# Nanobody variants against Mut7-C ubiquitin from Desulfallaceae

Target sequence: MSSTGIFSVDVDLGVVLAKLVKAPGYQKPKITVSLTGPVTICHLVDYLGIPREYISFVTVNSEKKDWASSLGPGDKIILFPYITGG

Starting nanobody, numbered sequentially along the chain: QVQLVESGGGLVQAGGSLRLSCAASRRIFEGKDMAWFRQAPGKEREFVAKITVSGLRTTYGDSVKGRFTISRDNAEYLVYLQMDSLKPEDTAVYYCAATNIITLGVSERYFSYWGQGTQVTVSS

Modelled complex:
Amino acid sequence: MSSTGIFSVDVDLGVVLAKLVKAPGYQKPKITVSLTGPVTICHLVDYLGIPREYISFVTVNSEKKDWASSLGPGDKIILFPYITGG
Amino acid sequence: QVQLVESGGGLVQAGGSLRLSCAASRRIFEGKDMAWFRQAPGKEREFVAKITVSGLRTTYGDSVKGRFTISRDNAEYLVYLQMDSLKPEDTAVYYCAATNIITLGVSERYFSYWGQGTQVTVSS
């Protein structure tokens, strides 16, 4: 079986969002995932099962990105939750 | 011990129902999307259904949409394919498959783990 275009990204969910992950095996503050094909931030978040309303904004390689942004090899993704409590 | 094993195949009349099961080792099953493919004699392997690791998303081939249902039991490492309203065109060897790659695609090339297959024959 031939496979091209498989790549990895790192996702920093933090403790708060990690607890909201519905995908078993991905409920950790920092994860690395394998992807292929055009995958957006929205697709990844949906795959993990994190309700979008709990995420304030997202950065990729320290740059704020919209949900339709495509992911590429070695991307460092940080999901920032809304700050609650107090 | 490192296999996907399908069962539940057999002979069934058109309009009937059949449920396939796929047993997996923990290592293969955990963290993976699971899928069913099928292959009729002389044809290429065809995508049937996929279920994501969380079970929250399912995808079906156009020819089986509305008739087949994929599900998974993460506690027992089982995947099922419920096949209703069966047609002679559904006659094939059905394969269970697994992947750790997150993709929107359904090509067989994205799946690294495969069962040996179970025969389903639908008579008219």
């Amino acid at each position: 079986m031939s496979s091209t275009g498989i790549f990895s990204v790192d996702v920093d969910l933090g403790v708060v969002l990690a607890k909201l992950v519905k995908a078993p095996g991905y409920q950790k503050p920092k994860i690395t995932v394998s992807l292929t094909g055009p995958v957006t931030i929205c697709h990844l978040v949906d795959y993990l099962g994190i309700p979008r309303e709990y995420i304030s904004f997202v950065t990729v390689n320290s740059e704020k990105k919209d949900w339709a942004s495509s992911l590429g090899p070695g991307d460092k993704i940080i999901l920032f939750p809304y700050i609650t409590g107090g | 011990q490192v296999q996907l094993v399908e069962s539940g195949g057999g002979l069934v009349q058109a309009g009937g129902s059949l449920r396939l099961s796929c047993a997996a080792s923990r290592r293969i099953f955990e963290g993976k999307d699971m899928a069913w493919f099928r292959q009729a004699p002389g044809k290429e392997r065809e995508f049937v259904a996929k279920i994501t690791v969380s079970g929250l998303r399912t995808t079906y081939g156009d020819s089986v949409k509305g008739r087949f249902t994929i599900s998974r039991d993460n506690a027992e490492y089982l995947v099922y394919l419920q096949m209703d309203s069966l047609k002679p065109e559904d006659t094939a060897v059905y394969y269970c498959a697994a992947t750790n790659i997150i993709t929107l695609g359904v090509s067989e090339r994205y799946f690294s783990y495969w069962g040996q297959g179970t025969q389903v024959t639908v008579s008219s």

All structures, and all judgments of whether a change strengthens, weakens or preserves binding, are computed rather than measured.

## Candidate 1: Ser54Ala + Phe111Asn

In the starting nanobody, the first reference, Ser54 of CDR2 rests against target Ala23, while Phe111 of CDR3 has no consistent contact with the target. In the prediction, the double mutant looks like a wash, and neither change is kept.

Ala54 touches target Lys22 as well as Ala23, and Asn111 stays out of contact. The salt bridge from binder Arg57 to target Asp46 disappears with no evident net cost. Alanine is close to serine in size, which probably explains its easy fit.

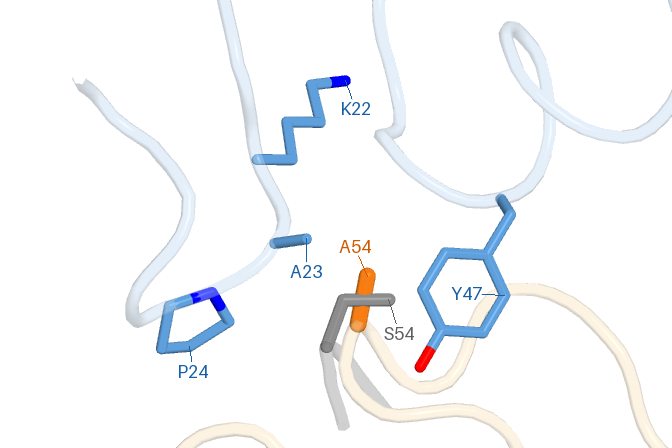
Ser54Ala with target Lys22, Ala23, Pro24 and Tyr47; in all close-ups the old side chain is gray, the new one orange and the target's residues blue. In every panel, a dashed line is a polar contact in that particular model; a bond that most other predictions lack is treated as absent in the text.

## Candidate 2: Val53Ile

Binder Val53, in CDR2, sits among target loop residues Ala23 and Tyr26 and helix residue Tyr47. With isoleucine here, predicted binding drops sharply, and valine stays.

The variant yields no reliable model of the complex, so its contacts cannot be read. Isoleucine adds only one carbon, which suggests that the space between the target's loop and helix closely matches valine.

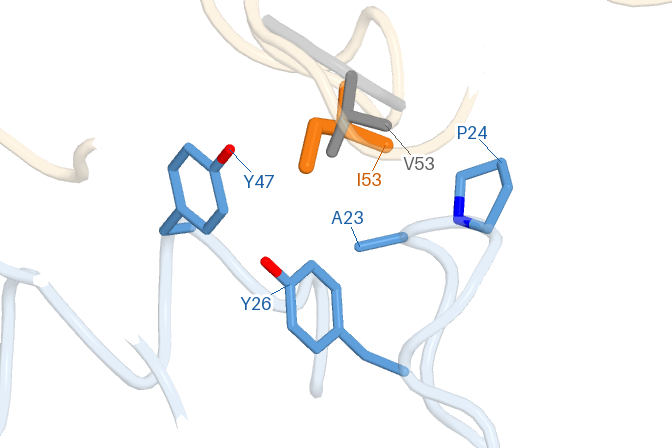
Val53Ile with target Ala23, Pro24, Tyr26 and Tyr47.

## Candidate 3: Glu108Leu

Binder Glu108 lies in CDR3 and makes no lasting contact with the target. Against the reference, the computed result is a tie, and the change is not adopted.

Leu108 does not engage the target either. Trading a charge for a hydrophobic group presumably matters little where neither has a partner across the interface.

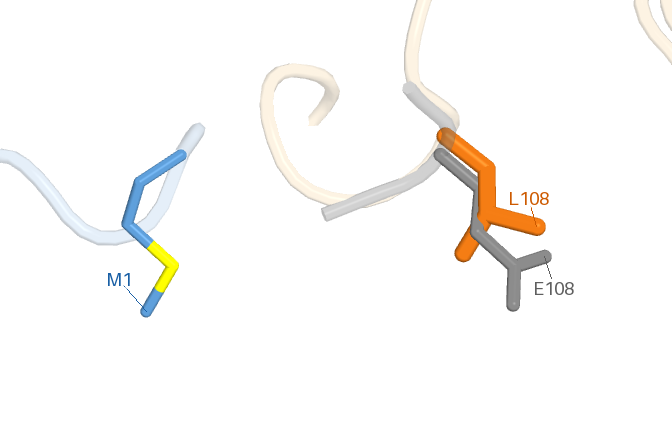
Glu108Leu with target Met1.

## Candidate 4: Ile102Val + Glu108Asp

Ile102 of CDR3 lies against target Val33, Leu35 and Tyr47, and its backbone forms hydrogen bonds with the backbone of target Ser34 and Thr36. Binder Glu108 is out of contact. The modelled mutant looks no better or worse than the reference, which stands.

Val102 keeps the same hydrophobic partners and backbone bonds, and Asp108 remains free of the target. The smaller branched side chain seems sufficient to preserve this arrangement along the target's strand.

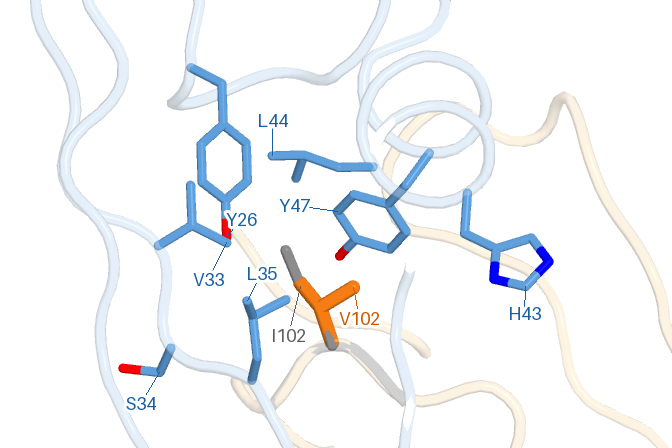
Ile102Val with target Tyr26, Val33, Ser34, Leu35, His43, Leu44 and Tyr47.

## Candidate 5: Ile102Met

Binder Ile102, which touches target Val33, Leu35 and Tyr47, now becomes methionine. Predicted binding rises, and this candidate becomes the reference.

Met102 retains those partners and the backbone bonds, and also reaches target Val39 and helix residues His43 and Leu44. Its longer, flexible side chain probably fills more of the hydrophobic space between strand and helix than isoleucine or valine can. Elsewhere, binder Leu56 meets target Gly49 and binder Leu104 meets target Val39, while binder Thr103 loses its hydrogen bond to the backbone of target Thr36.

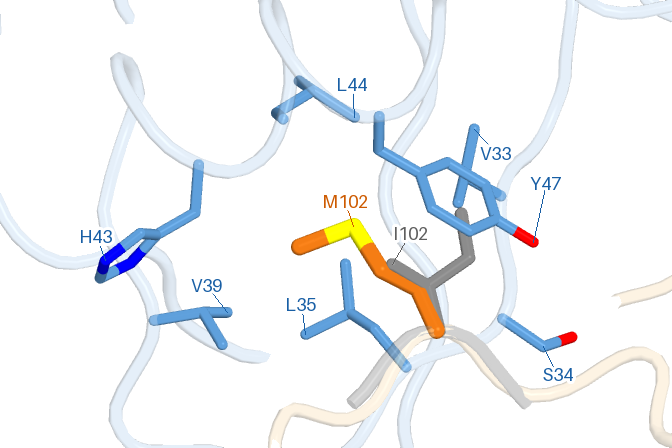
Ile102Met with target Val33, Ser34, Leu35, Val39, His43, Leu44 and Tyr47.

## Candidate 6: Thr103Ser

In the new reference, Thr103 of CDR3 only grazes target Thr36. The computed comparison of serine with threonine ends level, and Thr103 is retained.

Ser103 makes the same marginal contact, so the methyl group it lacks probably contributes little.

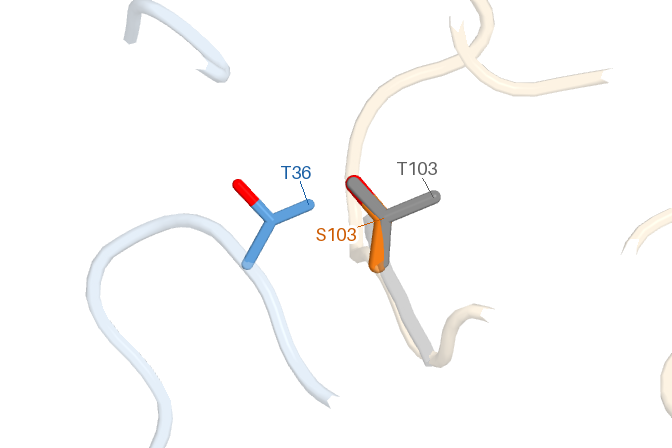
Thr103Ser with target Thr36.

## Candidate 7: Lys32Ser + Asn100Arg

Lys32 of CDR1 has no persistent contact with the target, and Asn100 of CDR3 brushes target Tyr26 and Ser34. This mutant looks like a large improvement in the prediction, and both changes enter the reference.

Ser32 is also out of contact, and Arg100 adds only a faint touch on target Tyr47. Binder Glu30 now rests on target Pro24. Binder Leu56 leaves target Gly49, and binder Arg57 no longer packs against target Asp46. These contacts do not explain so large a gain, and neither change can be credited alone.

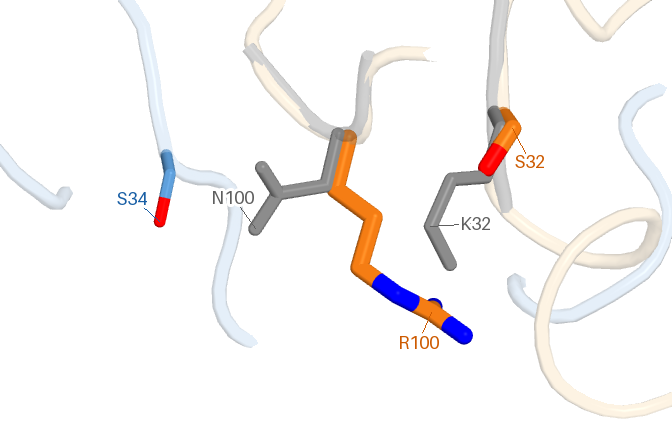
Asn100Arg and Lys32Ser with target Ser34.

## Candidate 8: Ser54Tyr

Binder Ser54 now lies against target Lys22 and Ala23. Given tyrosine at this position, modelled binding falls steeply, and the change is discarded.

No dependable bound arrangement emerges. Alanine was tolerated here, so the likely problem is the bulk of an aromatic ring so close to the target's loop.

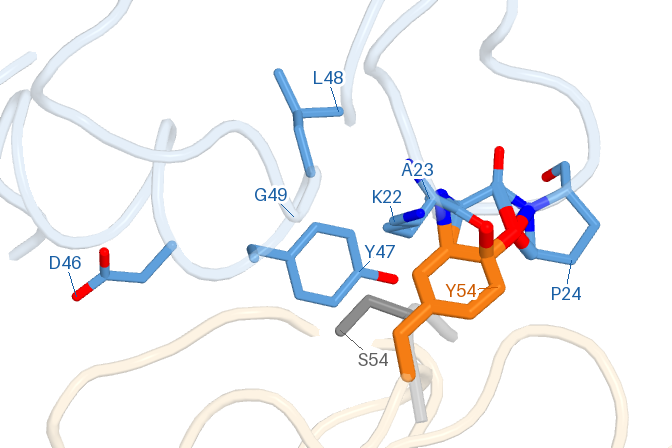
Ser54Tyr with target Lys22, Ala23, Pro24, Asp46, Tyr47, Leu48 and Gly49.

## Candidate 9: Ser54Lys

The same binder serine, beside target Lys22 and Ala23, is replaced with lysine. The prediction gives the advantage to the reference by a wide margin, so Ser54 stays.

Again the complex cannot be modelled with confidence. Repulsion from target Lys22 may contribute, but a lack of room is the simpler explanation, since it also covers the uncharged tyrosine.

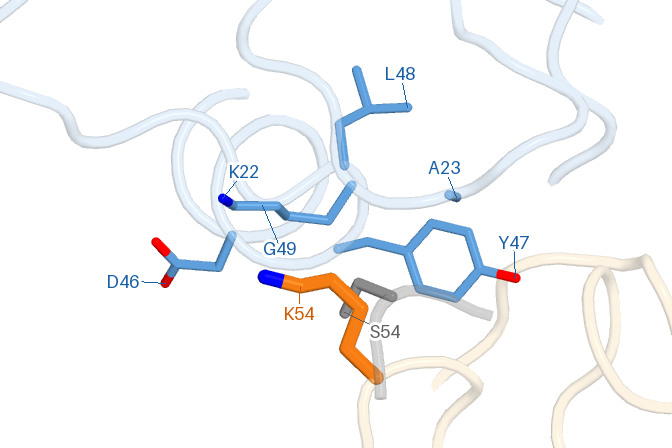
Ser54Lys with target Lys22, Ala23, Asp46, Tyr47, Leu48 and Gly49.

## Candidate 10: Arg100Ser

Binder Arg100 makes only glancing contact with target Tyr26, Ser34 and Tyr47. By computation, the serine mutant looks equivalent to the reference, which is unchanged.

Ser100 skims the same residues, and binder Leu56 regains target Gly49. The gain in candidate 7 thus appears not to need arginine's length or charge. It could stem from Lys32Ser, from the removal of Asn100, or from both.

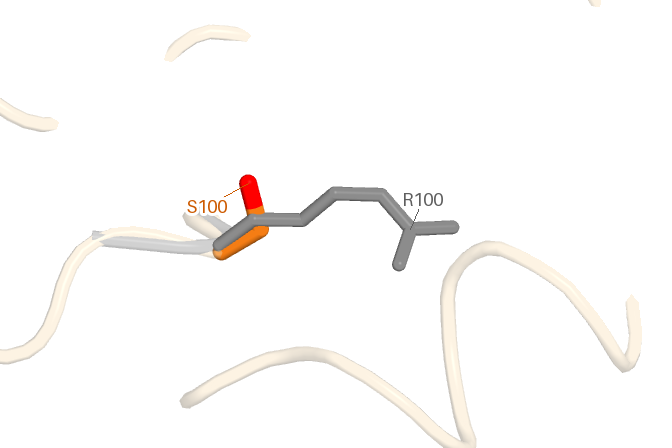
Arg100Ser, with no target residue close enough to be drawn.

## Candidate 11: Ser54Arg + Ile101Leu

Binder Ser54 contacts target Lys22 and Ala23, while Ile101 of CDR3 nestles against target Ile6, Leu35 and Thr36. With both changes, predicted binding drops heavily, and neither is carried forward.

There is no trustworthy model to inspect. The result agrees with those for other large side chains at position 54, but Ile101Leu is not tested alone and its share is unknown.

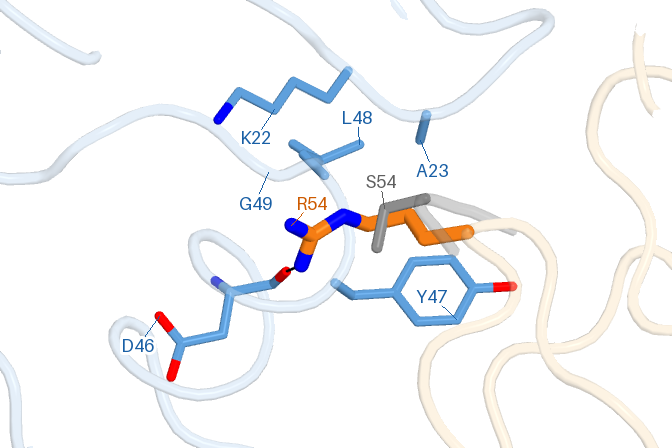
Ser54Arg with target Lys22, Ala23, Asp46, Tyr47, Leu48 and Gly49.

## Candidate 12: Val53Ala

In the current reference, binder Val53 contacts target Ala23, Pro24, Tyr26 and Tyr47. The computed advantage lies strongly with the reference, and valine is kept.

Ala53 loses target Tyr26 and hardly reaches the others. Binder Asp33 gains packing and a hydrogen bond with target Tyr47, and binder Thr103 settles against target Thr36, but these evidently do not compensate. Together with Val53Ile, this suggests a closely fitted site that alanine underfills and isoleucine crowds.

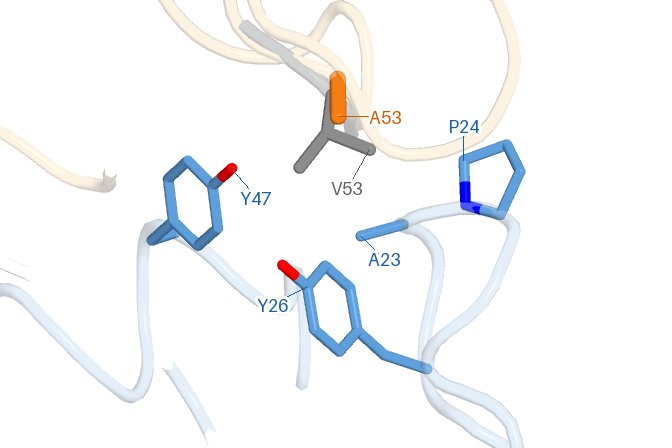
Val53Ala with target Ala23, Pro24, Tyr26 and Tyr47.

## Candidate 13: Arg100Gln

Binder Arg100, in light contact with target Tyr26, Ser34 and Tyr47, is changed to glutamine. The mutant looks like a wash in the prediction, and arginine remains.

Gln100 still brushes target Tyr26 and Ser34, though not Tyr47. Arginine, serine and glutamine seem interchangeable here, probably because none is closely engaged with the target.

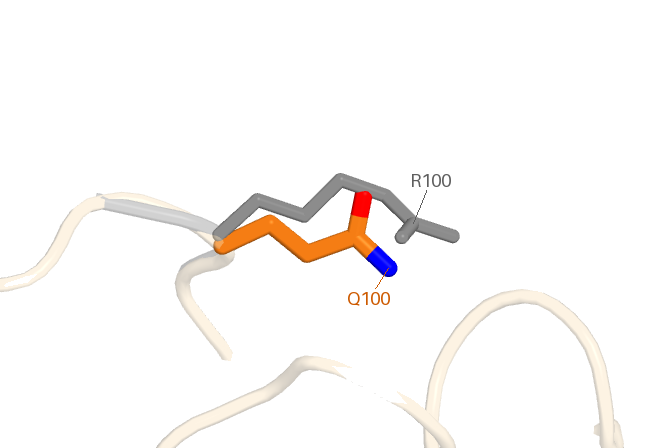
Arg100Gln, with no target residue close enough to be drawn.

## Candidate 14: Met102Gln

Binder Met102 is surrounded by target Val33, Leu35, Val39, His43, Leu44 and Tyr47, with backbone bonds to target Ser34 and Thr36. With glutamine, expected binding declines severely, and methionine stays.

The variant has no convincing modelled complex. Glutamine resembles methionine in length, but burying its polar amide among mostly hydrophobic groups is likely to be costly. Valine, isoleucine and methionine, all accepted here, are nonpolar.

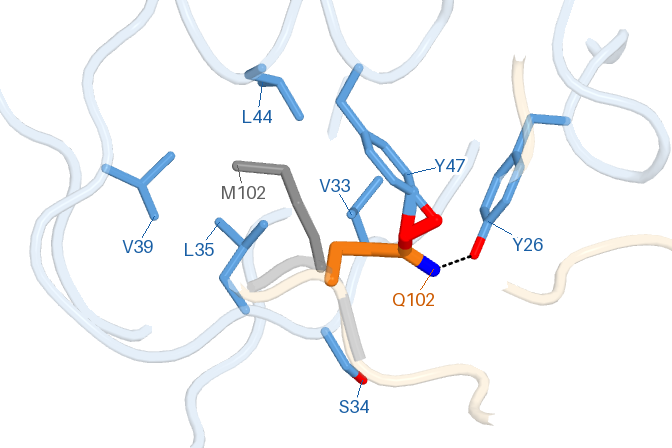
Met102Gln with target Tyr26, Val33, Ser34, Leu35, Val39, Leu44 and Tyr47.

## Candidate 15: Arg100Phe + Tyr110Ala

Binder Arg100 grazes target Tyr26, Ser34 and Tyr47, and Tyr110 of CDR3 leans on target Thr36. The prediction favors the reference by a large margin, and both changes are dropped.

Phe100 keeps the same faint contacts, whereas Ala110 no longer reaches the target. Target Pro24 also loses its backbone hydrogen bond with binder Gly31 and its packing with binder Val53. Removal of the tyrosine ring is a plausible cause, since position 100 tolerates serine and glutamine, but phenylalanine cannot be ruled out.

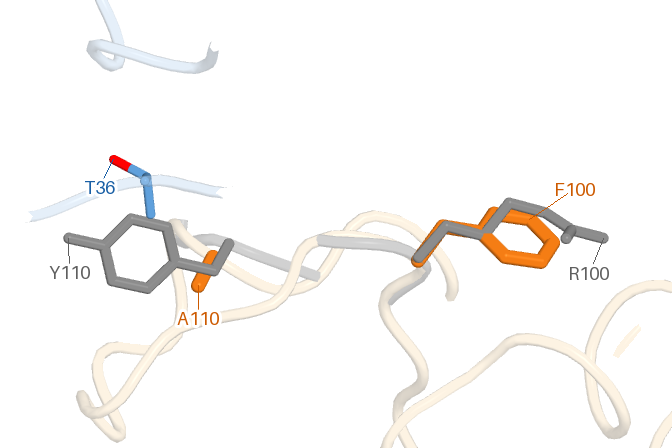
Arg100Phe and Tyr110Ala with target Thr36.

## Candidate 16: Leu56Trp

Leu56 of CDR2 rests against target Lys22. Given tryptophan, predicted binding drops, and leucine is retained.

Trp56 lies against target Asp46 instead. Binder Thr52 gains packing with target Tyr47, binder Ser54 a hydrogen bond to that residue's backbone, and binder Thr103 a hydrogen bond to target Thr36. However, the salt bridge from binder Arg57 to target Asp46 is lost, as is the contact of binder Leu104 with target His43. The large ring may shift CDR2 into a less favorable fit. The salt bridge alone is a doubtful explanation, as candidate 1 loses it without penalty.

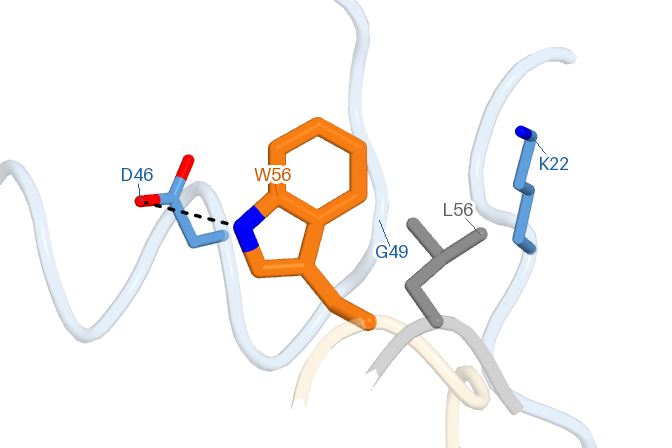
Leu56Trp with target Lys22, Asp46 and Gly49.

## Candidate 17: Asp33Pro + Arg57Asn

Asp33 of CDR1 is in marginal contact with target Tyr47, and Arg57 of CDR2 forms a salt bridge with target Asp46. In the models, this mutant looks like a long step backward, and the reference stands.

Pro33 sits against target Tyr47 and binder Leu56 gains target Gly49, but Asn57 scarcely reaches target Asp46. The shorter, neutral side chain cannot supply the charge pair, and proline may distort the binder's backbone. The two effects cannot be separated.

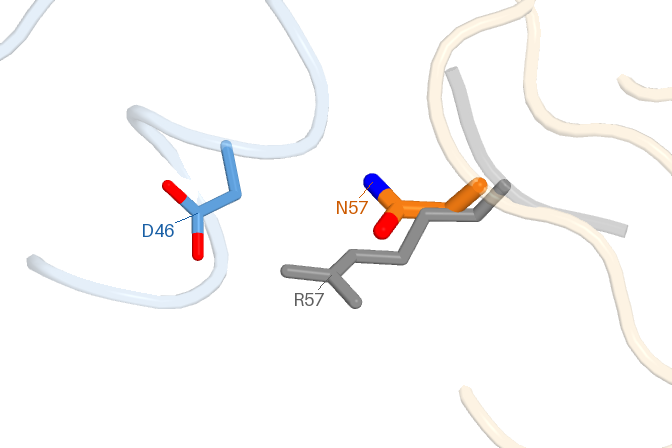
Arg57Asn with target Asp46.

## Candidate 18: Gly31Arg

Gly31 of CDR1 forms a backbone hydrogen bond with the backbone of target Pro24. The computed advantage goes to the variant, which becomes the reference.

Arg31 lies along target Gly25 and Tyr26, and binder Glu30 gains a backbone hydrogen bond with target Gly25. The bond from position 31 to target Pro24 is gone, binder Val53 leaves target Pro24, and binder Ser54 leaves target Ala23. Arginine's long side chain probably adds enough packing on this loop to outweigh those losses and the nearby positive charge of target Lys28.

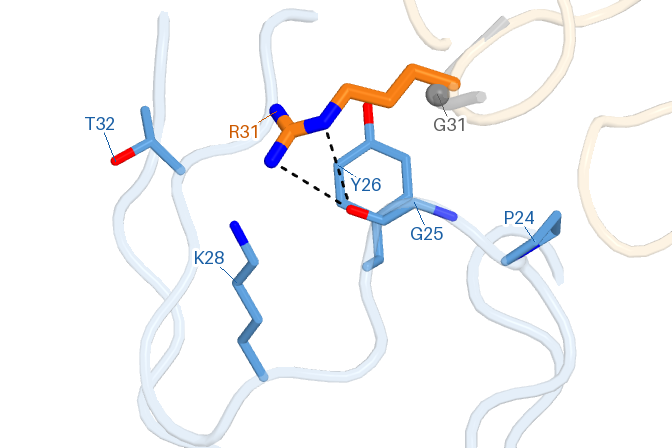
Gly31Arg with target Pro24, Gly25, Tyr26, Lys28 and Thr32.

## Final design

The best design overall is candidate 18, carrying Gly31Arg + Lys32Ser + Asn100Arg + Ile102Met. It is predicted to bind far better than the starting nanobody, and its interface is modelled with confidence.

Final sequence: QVQLVESGGGLVQAGGSLRLSCAASRRIFERSDMAWFRQAPGKEREFVAKITVSGLRTTYGDSVKGRFTISRDNAEYLVYLQMDSLKPEDTAVYYCAATRIMTLGVSERYFSYWGQGTQVTVSS

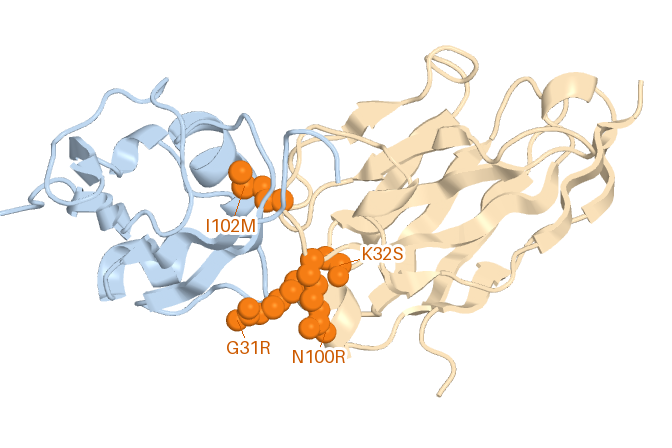
The whole final complex, with the target pale blue, the binder pale orange and the side chains that differ from the start as orange spheres.

## What the predictions favor

In CDR3, the predictions favor a long, flexible, nonpolar side chain at position 102. Methionine reaches target Leu35, Val39, His43, Leu44 and Tyr47 while its backbone pairs with target Ser34 and Thr36. Around it, binder Ile101 covers target Ile6 and Leu35, binder Leu104 meets target Val39 and His43, and binder Tyr110 rests on target Thr36, though none of these is tested alone.

In CDR2, they favor valine at position 53, against target Ala23 and Tyr47, and a small residue at 54, where serine finally touches target Lys22 and hydrogen-bonds to the backbone of target Asp46. Leucine is preferred to tryptophan at 56. Binder Arg57 pairs with target Asp46, although the value of that bridge is uncertain.

In CDR1, they favor arginine over glycine at 31, with binder Glu30 and Arg31 lining the target loop from Pro24 to Tyr26. Binder Ser32 is best kept alongside a polar residue at 100 such as arginine, serine or glutamine. Binder positions 103 and 108 appear indifferent to the changes tried.

The predictions disfavor a polar side chain at binder position 102, bulk at 54 or 56, and either enlarging or trimming Val53. They also weigh against the pairs Arg100Phe + Tyr110Ala and Asp33Pro + Arg57Asn.